Student: The target is an EthD domain-containing protein from Rhodococcus: MVKVVALINARADISKKEFSDHWRNVHHDLVWELPGLLRYVQNHALEHTRDWPFDGMAELWFESNKAVSLAFSSPESEPMRADEKNFIGSMNWFLVEEVERRRPNPPFPATRGPR

The starting nanobody, numbered sequentially, is: EVQVVESGGGLVQPGGSLRLSCAASGFSFTYRIGVMAWYRQAPGNQHERVAIIARSGVAVYRDSVKGRFTISRDNAKNTGYLQMNSLKSEDTAVYYCATYLWSRIRPDDQKVYWGQGTQVTVSS

Structure prediction before any mutation:
């Protein structure tokens, strides 16, 4: 299982709302055309007083590095790549391995019952 | 059985128009049509993609046909179309429809189906 993380910024000539609306309502259908795509999550930057370095982050899961290469070199990716030009000004991506962390278990109870 | 059937080819003079159709059928409800594309092959040449269209309607065209050809689709009918205007002799070829099906159950199960081709001849 391999995940593509894509960090994206809006085109300079559109608003953040226009960027978010296009990504949410139009672009997502094109991403699902990618062969071998297992899961897709859009992370939209929230409005905040701090300036965020990115407007959004996409997560795409595939079975392997080879599956990623095949997907993004396939004919099915071409309408998606064409549509990126309608709302994305810059994009940087890399492959990741997920390492999930969980809160450690609480200590065992002090007593267990009669001896 | 999955079937892909092209129609609408023929003989036309330069500057004329033709509309190609591509109907796909015979696949189970656990599959659906993803992208649809038109390819062409002239004698002695390699296949080349003319246009491709996503289910949403976003289309990409080969540079030599931009402004003259329009790809479209009717998702309810599982049918794609290629409107070819201002035809030129270099557009003469057999045109093939490629229909890309993918499984709703198995995301890595995608298949392409081709029609038998339809001849387009532009002769002066």
């Amino acid at each position: 299982m391999v995940k593509v993380v894509a960090l994206i910024n809006a085109r300079a000539d559109i608003s953040k709302k226009e960027f978010s609306d296009h990504w949410r309502n139009v672009h997502h259908d094109l991403v699902w055309e990618l062969p071998g795509l297992l899961r897709y999550v859009q992370n939209h930057a929230l409005e905040h007083t701090r300036d965020w370095p990115f407007d959004g982050m996409a997560e795409l899961w595939f079975e392997s590095n080879k599956a990623v290469s095949l997907a993004f070199s396939s004919p099915e990716s071409e309408p998606m790549r064409a549509d990126e030009k309608n709302f994305i000004g810059s994009m940087n991506w890399f492959l990741v391995e997920e390492v999930e962390r969980r809160r450690p278990n609480p200590p065992f109870p002090a007593t267990r019952g009669p001896r | 059985e999955v079937q892909v059937v092209e129609s609408g080819g023929g003989l036309v003079q330069p500057g004329g128009s033709l509309r190609l159709s591509c109907a796909a059928s015979g696949f189970s409800f656990t599959y659906r049509i993803g992208v649809m594309a038109w390819y062409r092959q002239a004698p002695g040449n390699q296949h080349e993609r003319v246009a491709i269209i996503a289910r949403s309607g976003v289309a990409v065209y080969r540079d030599s046909v931009k402004g003259r050809f329009t790809i479209s689709r009717d998702n309810a009918k599982n049918t794609g179309y290629l409107q070819m205007n201002s035809l030129k002799s270099e557009d003469t070829a057999v045109y093939y429809c490629a229909t890309y099906l993918w499984s709703r159950i198995r995301p890595d199960d995608q298949k392409v189906y081709w029609g038998q081709g339809t001849q387009v001849t532009v002769s002066s």

Tutor: All structures and binding outcomes here are computed predictions, not laboratory measurements.

Student: Would I52H+Y100H+P107I mature the binder's affinity?

Tutor: No, predicted affinity falls sharply. In the start, binder I52 rests on target P75 and P79, binder Y100 on target P75 and E76, and binder P107 on target L38, with a backbone hydrogen bond to target G36. The variant has no reliable placement, and no single edit can be blamed.

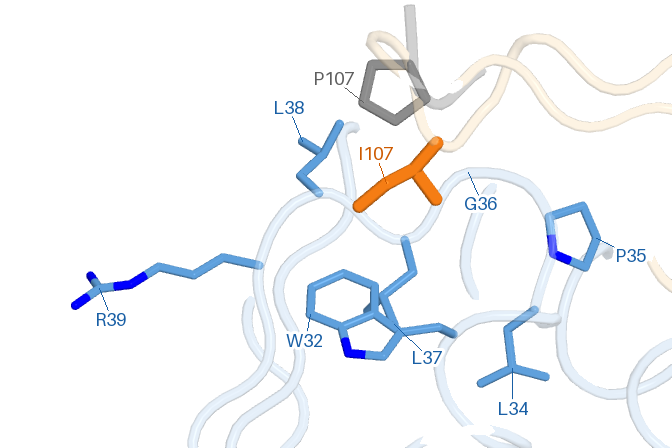
P107I is overlaid on the earlier pose near target G36 and L38, with the old side chain gray, the new orange and target residues blue. Throughout, dashed lines are the polar contacts of just the one model drawn; the description keeps to bonds found in a majority of the models.

Student: What does Y100N alone do to binding strength?

Tutor: Predicted strength drops steeply, leaving no dependable pose. Asparagine probably cannot replace the broad surface that this CDR3 tyrosine lays against target P75 and E76.

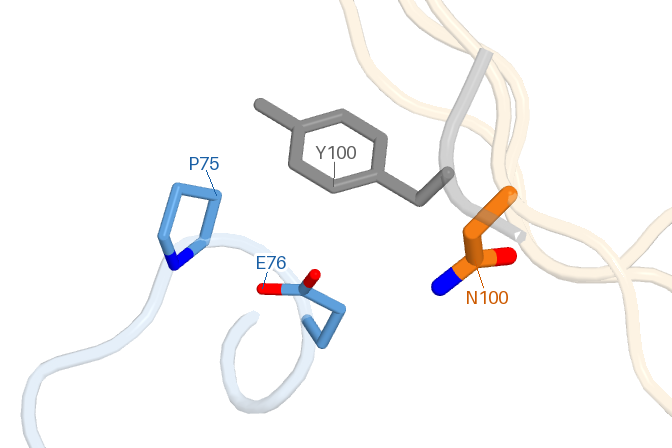
Y100N is shown beside target P75 and E76.

Student: Is V58I+Y100G+P107M a worse binder than the incumbent?

Tutor: Yes, it is predicted to be far worse, with no trustworthy pose. Binder V58 normally contacts target L30 and P79. Losing the binder's Y100 ring again could be enough, though the edits are not separated.

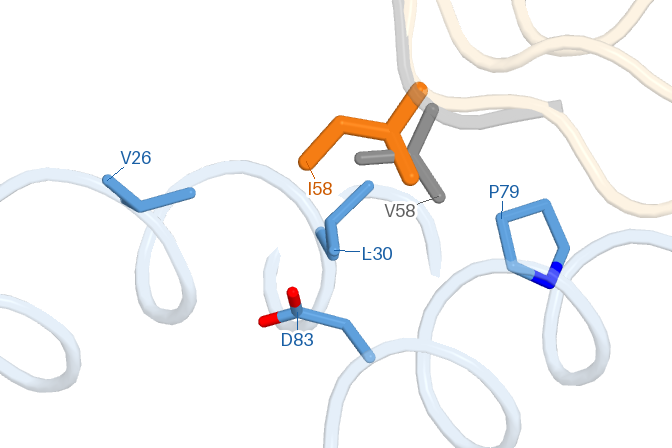
V58I is shown near target L30 and P79.

Student: Is G34Q bad news for binding?

Tutor: Yes, very bad news in the prediction. Binder G34, in CDR1, only grazes target E33, and the variant cannot be placed reliably. That faint contact explains little; perhaps the loop needs glycine's small size or flexibility.

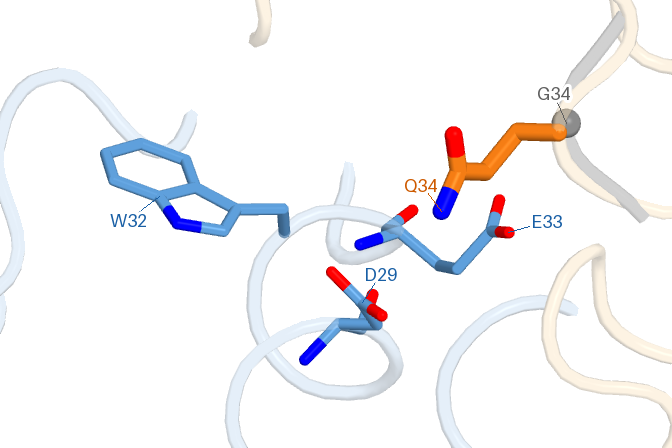
G34Q is overlaid on the earlier pose near target D29, W32 and E33.

Student: Does S56D+D108G+Q110A count as affinity maturation?

Tutor: No, modelled affinity erodes badly, and no clear pose emerges. In the incumbent, binder S56 brushes target L30, binder D108 lies near target E63, and binder Q110 rests on target P35. Any of the edits could be responsible.

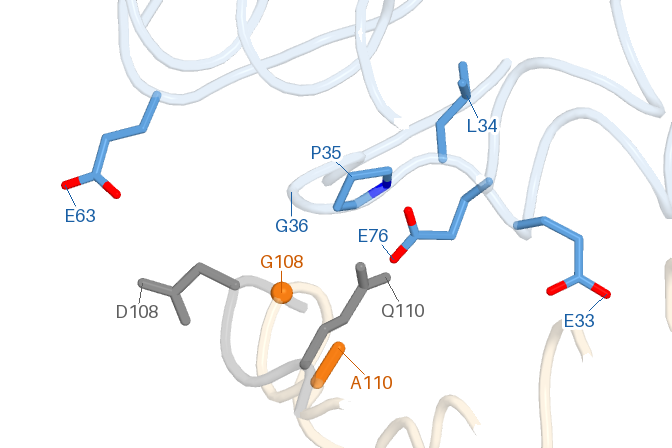
Q110A and D108G are overlaid on the earlier pose near target P35, G36 and E63.

Student: How does D108G by itself affect binding strength?

Tutor: Predicted strength increases, making this the incumbent. Glycine only skims target G36 and L37, but removing a negative charge beside target E63 probably relieves repulsion. Binder R49 and V60 gain packing on target P75 and E78 respectively, and binder Q110 hydrogen-bonds to the target's E33 backbone. Backbone bonds from binder R55 to target E33 and binder P107 to target G36 are lost.

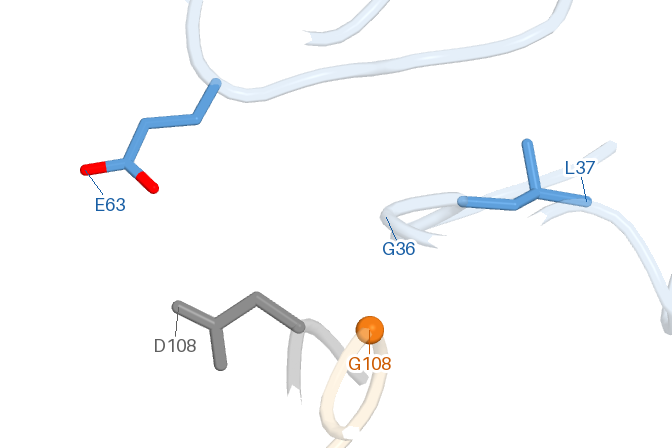
D108G is shown with target G36, L37 and E63.

Student: Does V35L bind worse than this new incumbent?

Tutor: Yes, far worse by prediction, with no settled pose. Binder V35, in CDR1, sits against target E33 and E76, where the longer leucine may not fit.

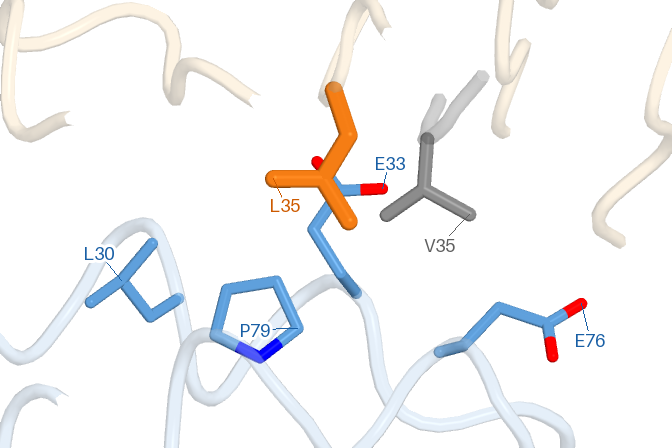
V35L is shown near target E33, E76 and P79.

Student: Does A54L spell trouble for binding?

Tutor: Yes, serious trouble is predicted. Binder A54, in CDR2, touches the ring of target P79, and the variant has no convincing placement. A space suited to a methyl group is probably too tight for leucine.

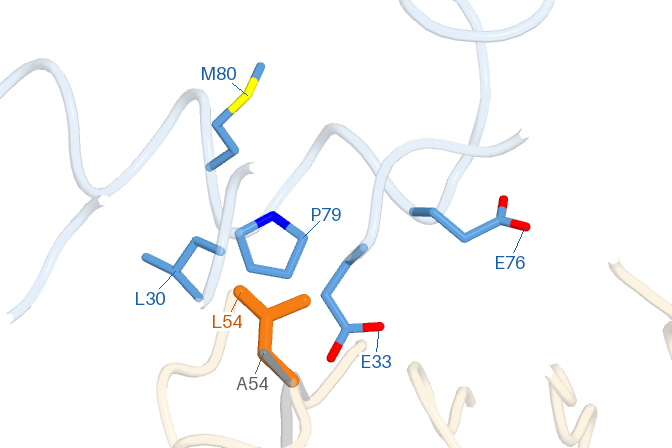
A54L is overlaid on the earlier pose near target L30, P79 and M80.

Student: Would I52V be an affinity-maturing edit?

Tutor: No, predicted affinity stays about flat, so the incumbent keeps isoleucine. Valine still covers target P75 and P79, suggesting that the extra carbon adds little. Binder Q110 meanwhile trades its hydrogen bond to the target's E33 backbone for one to target E76.

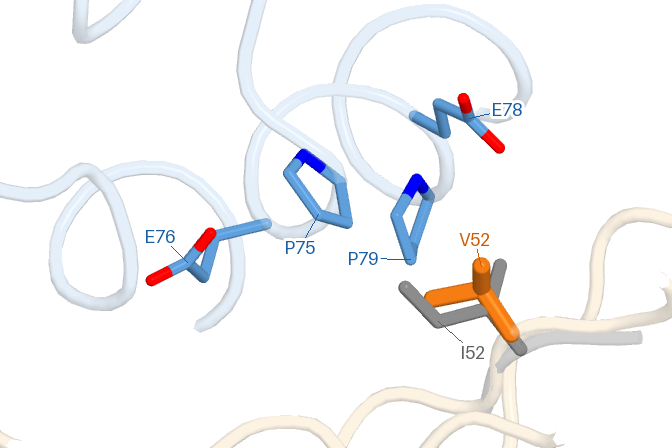
I52V is shown with target P75 and P79.

Student: What is the impact of V35L+Q110R+K111Y?

Tutor: Computed binding strength decreases greatly, and the pose is uncertain. In the incumbent, binder Q110 bonds to the backbone of target E33 and G36, while binder K111 makes no lasting contact. V35L is damaging alone, so this says little about its companions.

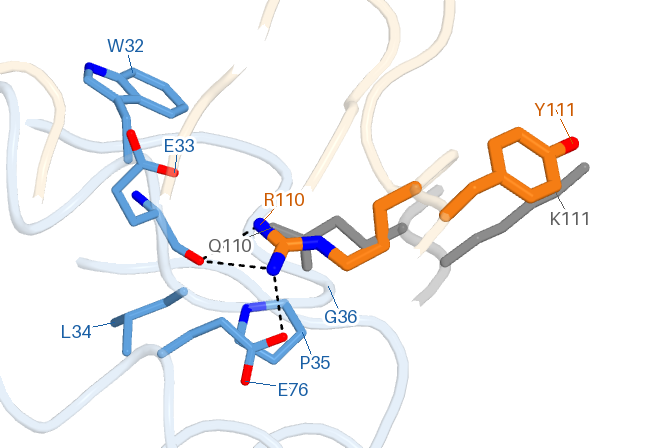
Q110R and K111Y are shown with target E33, P35, G36 and E76.

Student: Is the binder worse after W102M?

Tutor: No, it is predicted to bind far better and becomes the incumbent. The CDR3 tryptophan hardly reaches target E33, whereas methionine packs against it, plausibly because a flexible chain settles where a bulky double ring cannot. Binder R55 regains its backbone bond to target E33, and binder G108 pairs backbones with target G36.

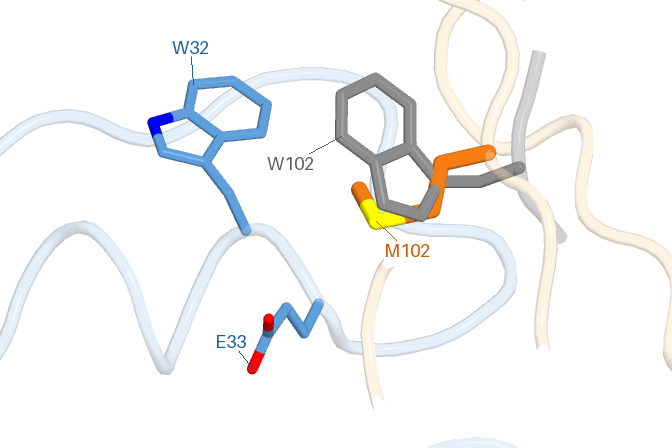
W102M is shown beside target W32 and E33.

Student: Is V60I bad news?

Tutor: Yes, predicted binding is much weaker. Binder V60, in CDR2, contacts target E78; isoleucine also reaches target P79 and A82, and binder R32 gains a salt bridge to target E33. However, binder R49 leaves target P75, and binder G108 loses its bond to target G36. The added bulk may shift the binder, so extra contacts need not mean a better fit.

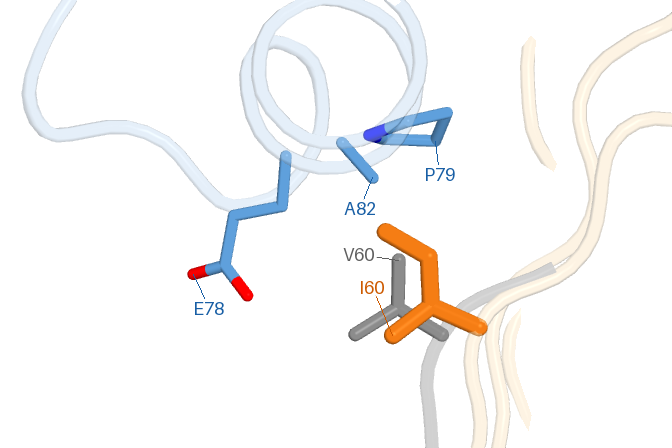
V60I is shown with target E78, P79 and A82.

Student: Would S56D alone mature affinity?

Tutor: No, expected affinity erodes severely, with no reliable pose. Binder S56 lightly touches target L30, and a charge beside that hydrophobic side chain, on a generally acidic surface, is probably costly.

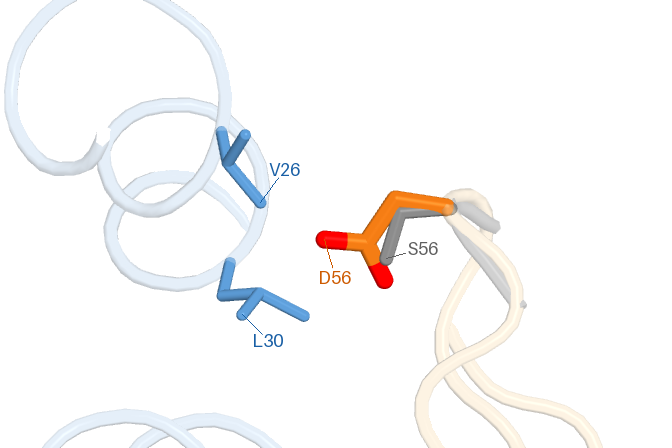
S56D is overlaid on the earlier pose near target V26 and L30.

Student: How does A54S+M102Y+Q110P change binding strength?

Tutor: Predicted strength is essentially unaffected, so the incumbent stays. Binder S54 still meets target P79, and binder P110 target P35, though proline cannot donate glutamine's hydrogen bond. Binder Y102 packs against target E33 and bonds to its backbone. Binder D109 gains a bond to the target's G36 backbone, while binder G108 loses its bonds to target G36 and L37. Gains and losses may cancel.

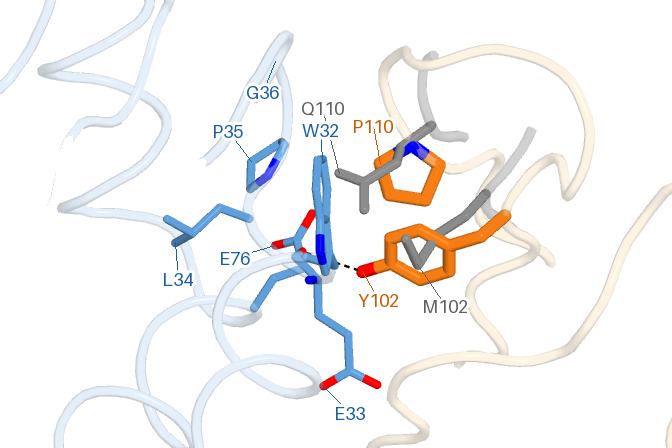
Q110P and M102Y are shown near target E33, P35 and G36.

Student: Is I52V+V58Q+Y100I worse than the incumbent?

Tutor: Yes, far worse in the prediction, with no credible placement. I52V alone is roughly neutral in an earlier background, so suspicion falls on putting polar glutamine against target L30 and P79, or on taking tyrosine away from target E76.

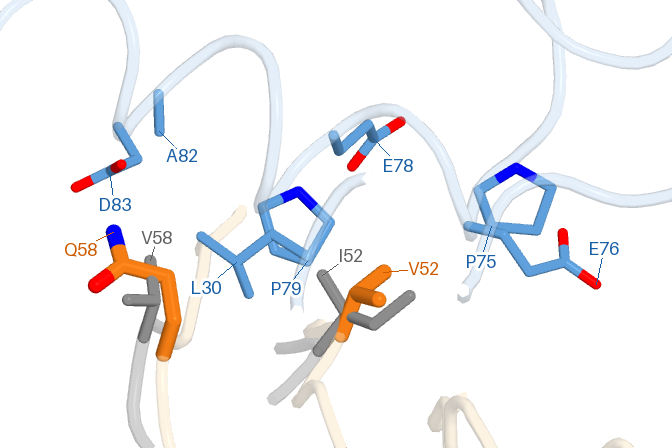
I52V and V58Q are shown with target L30, P75 and P79.

Student: Does A54D+R55K+Q110L hurt binding?

Tutor: Yes, modelled binding suffers heavily, and the pose is unresolved. Aspartate puts a charge where binder A54 meets target P79, and leucine cannot make binder Q110's side-chain bond to the target's E33 backbone. Binder R55 also bonds to that residue in the incumbent, so the cause is not isolated.

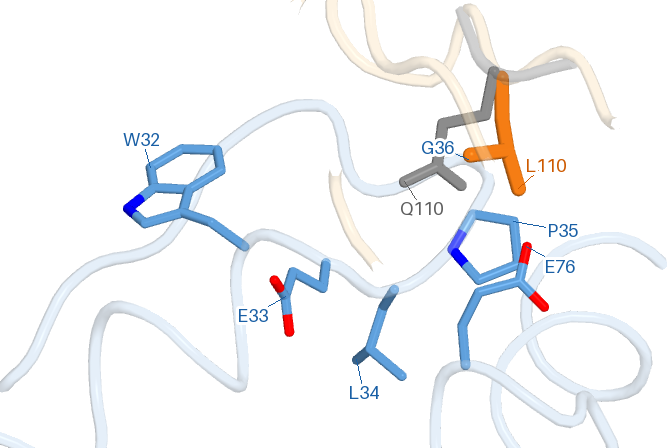
Q110L is overlaid on the earlier pose near target E33, P35 and E76.

Student: Does V35Y mature affinity?

Tutor: No, predicted affinity plunges, with no dependable pose. As with leucine, the space against target E33 and E76 seems too small for the larger side chain.

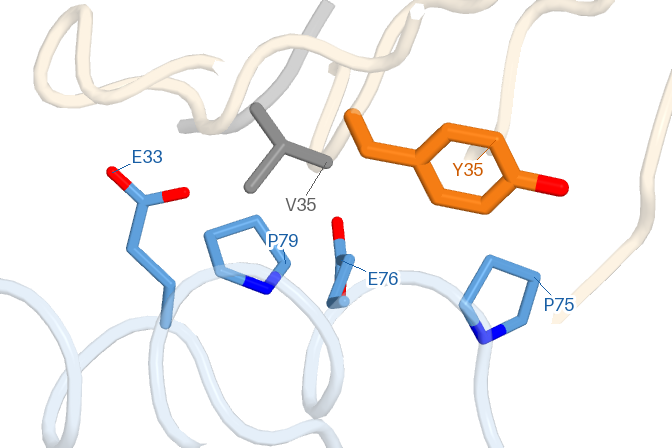
V35Y is shown near target E33 and E76.

Student: What effect does M102R+Q110R+K111E have on binding strength?

Tutor: Predicted strength increases, and this becomes the incumbent. Binder R102 keeps the packing against target E33 and hydrogen-bonds to the backbone of target E33 and L34. Binder R110 stays on target P35, exchanging a bond to the target's E33 backbone for a salt bridge with target E76. Binder E111, like the lysine, has no persistent contact.

Elsewhere, binder R32 forms a salt bridge with target E33 and binder Y100 regains target P75, while binder R55 loses its bond to target E33 and binder P107 leaves target L38. Arginines plausibly suit this acidic patch, but no edit earns the credit alone.

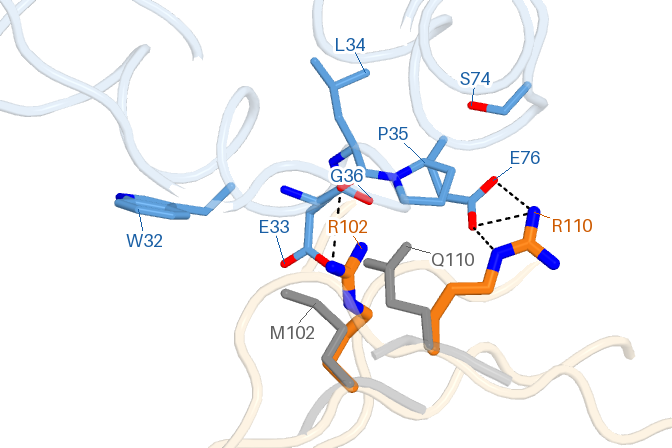
Q110R and M102R are shown with target E33, L34, P35 and E76.

Student: In this background, does V35L make a worse binder?

Tutor: Yes, it is again predicted to be far worse. This time a pose holds, with leucine still against target E33 and E76. Binder R102 gains a salt bridge to target E33 and binder P107 returns to target L38, but binder A54 and Y100 lose target P79 and P75 respectively. Leucine may wedge the binder away from those prolines, and the incumbent stays.

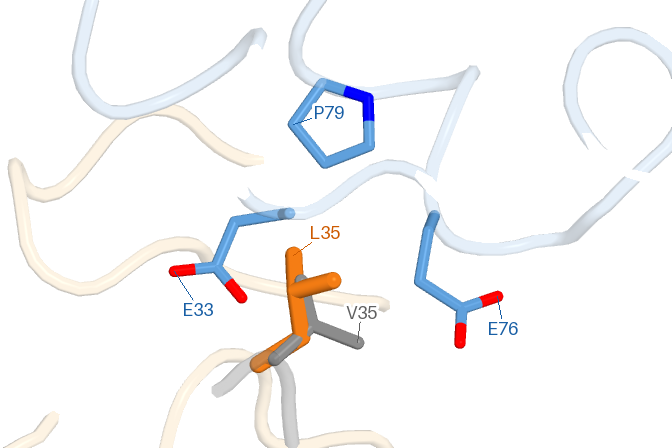
V35L is shown with target E33, E76 and P79.

Student: Which design is best overall?

Tutor: The one carrying W102R+D108G+Q110R+K111E, predicted to bind far better than the start, with a confidently modelled interface: EVQVVESGGGLVQPGGSLRLSCAASGFSFTYRIGVMAWYRQAPGNQHERVAIIARSGVAVYRDSVKGRFTISRDNAKNTGYLQMNSLKSEDTAVYYCATYLRSRIRPGDREVYWGQGTQVTVSS

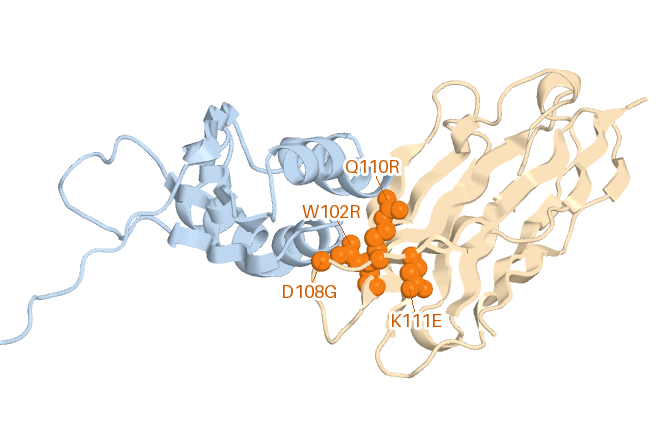
The whole final complex shows the target pale blue and the binder pale orange, with side chains that differ from the start as orange spheres.

Student: What does this target want from a binder?

Tutor: The predictions favor a close fit over the target's helical P75, E76 and P79. On the binder, that means tyrosine at 100, valine at 35, a small residue at 54, and isoleucine or valine at 52. Binder V58 and V60 extend the packing to target L30 and E78 respectively.

Around that patch, they favor positive partners for the target's glutamates: binder R32 for E33, binder R49 for E78 and binder R110 for E76. The target's backbone from E33 to L37 offers hydrogen bonds, taken up by binder R102 and G108. A long, flexible side chain appears to suit binder position 102, although tyrosine is tolerated in combination, and glycine is preferred to aspartate at 108.

The predictions argue against extra bulk at binder positions 34, 35 and 60, a large residue at 54, aspartate at 56, and giving up the tyrosine at 100.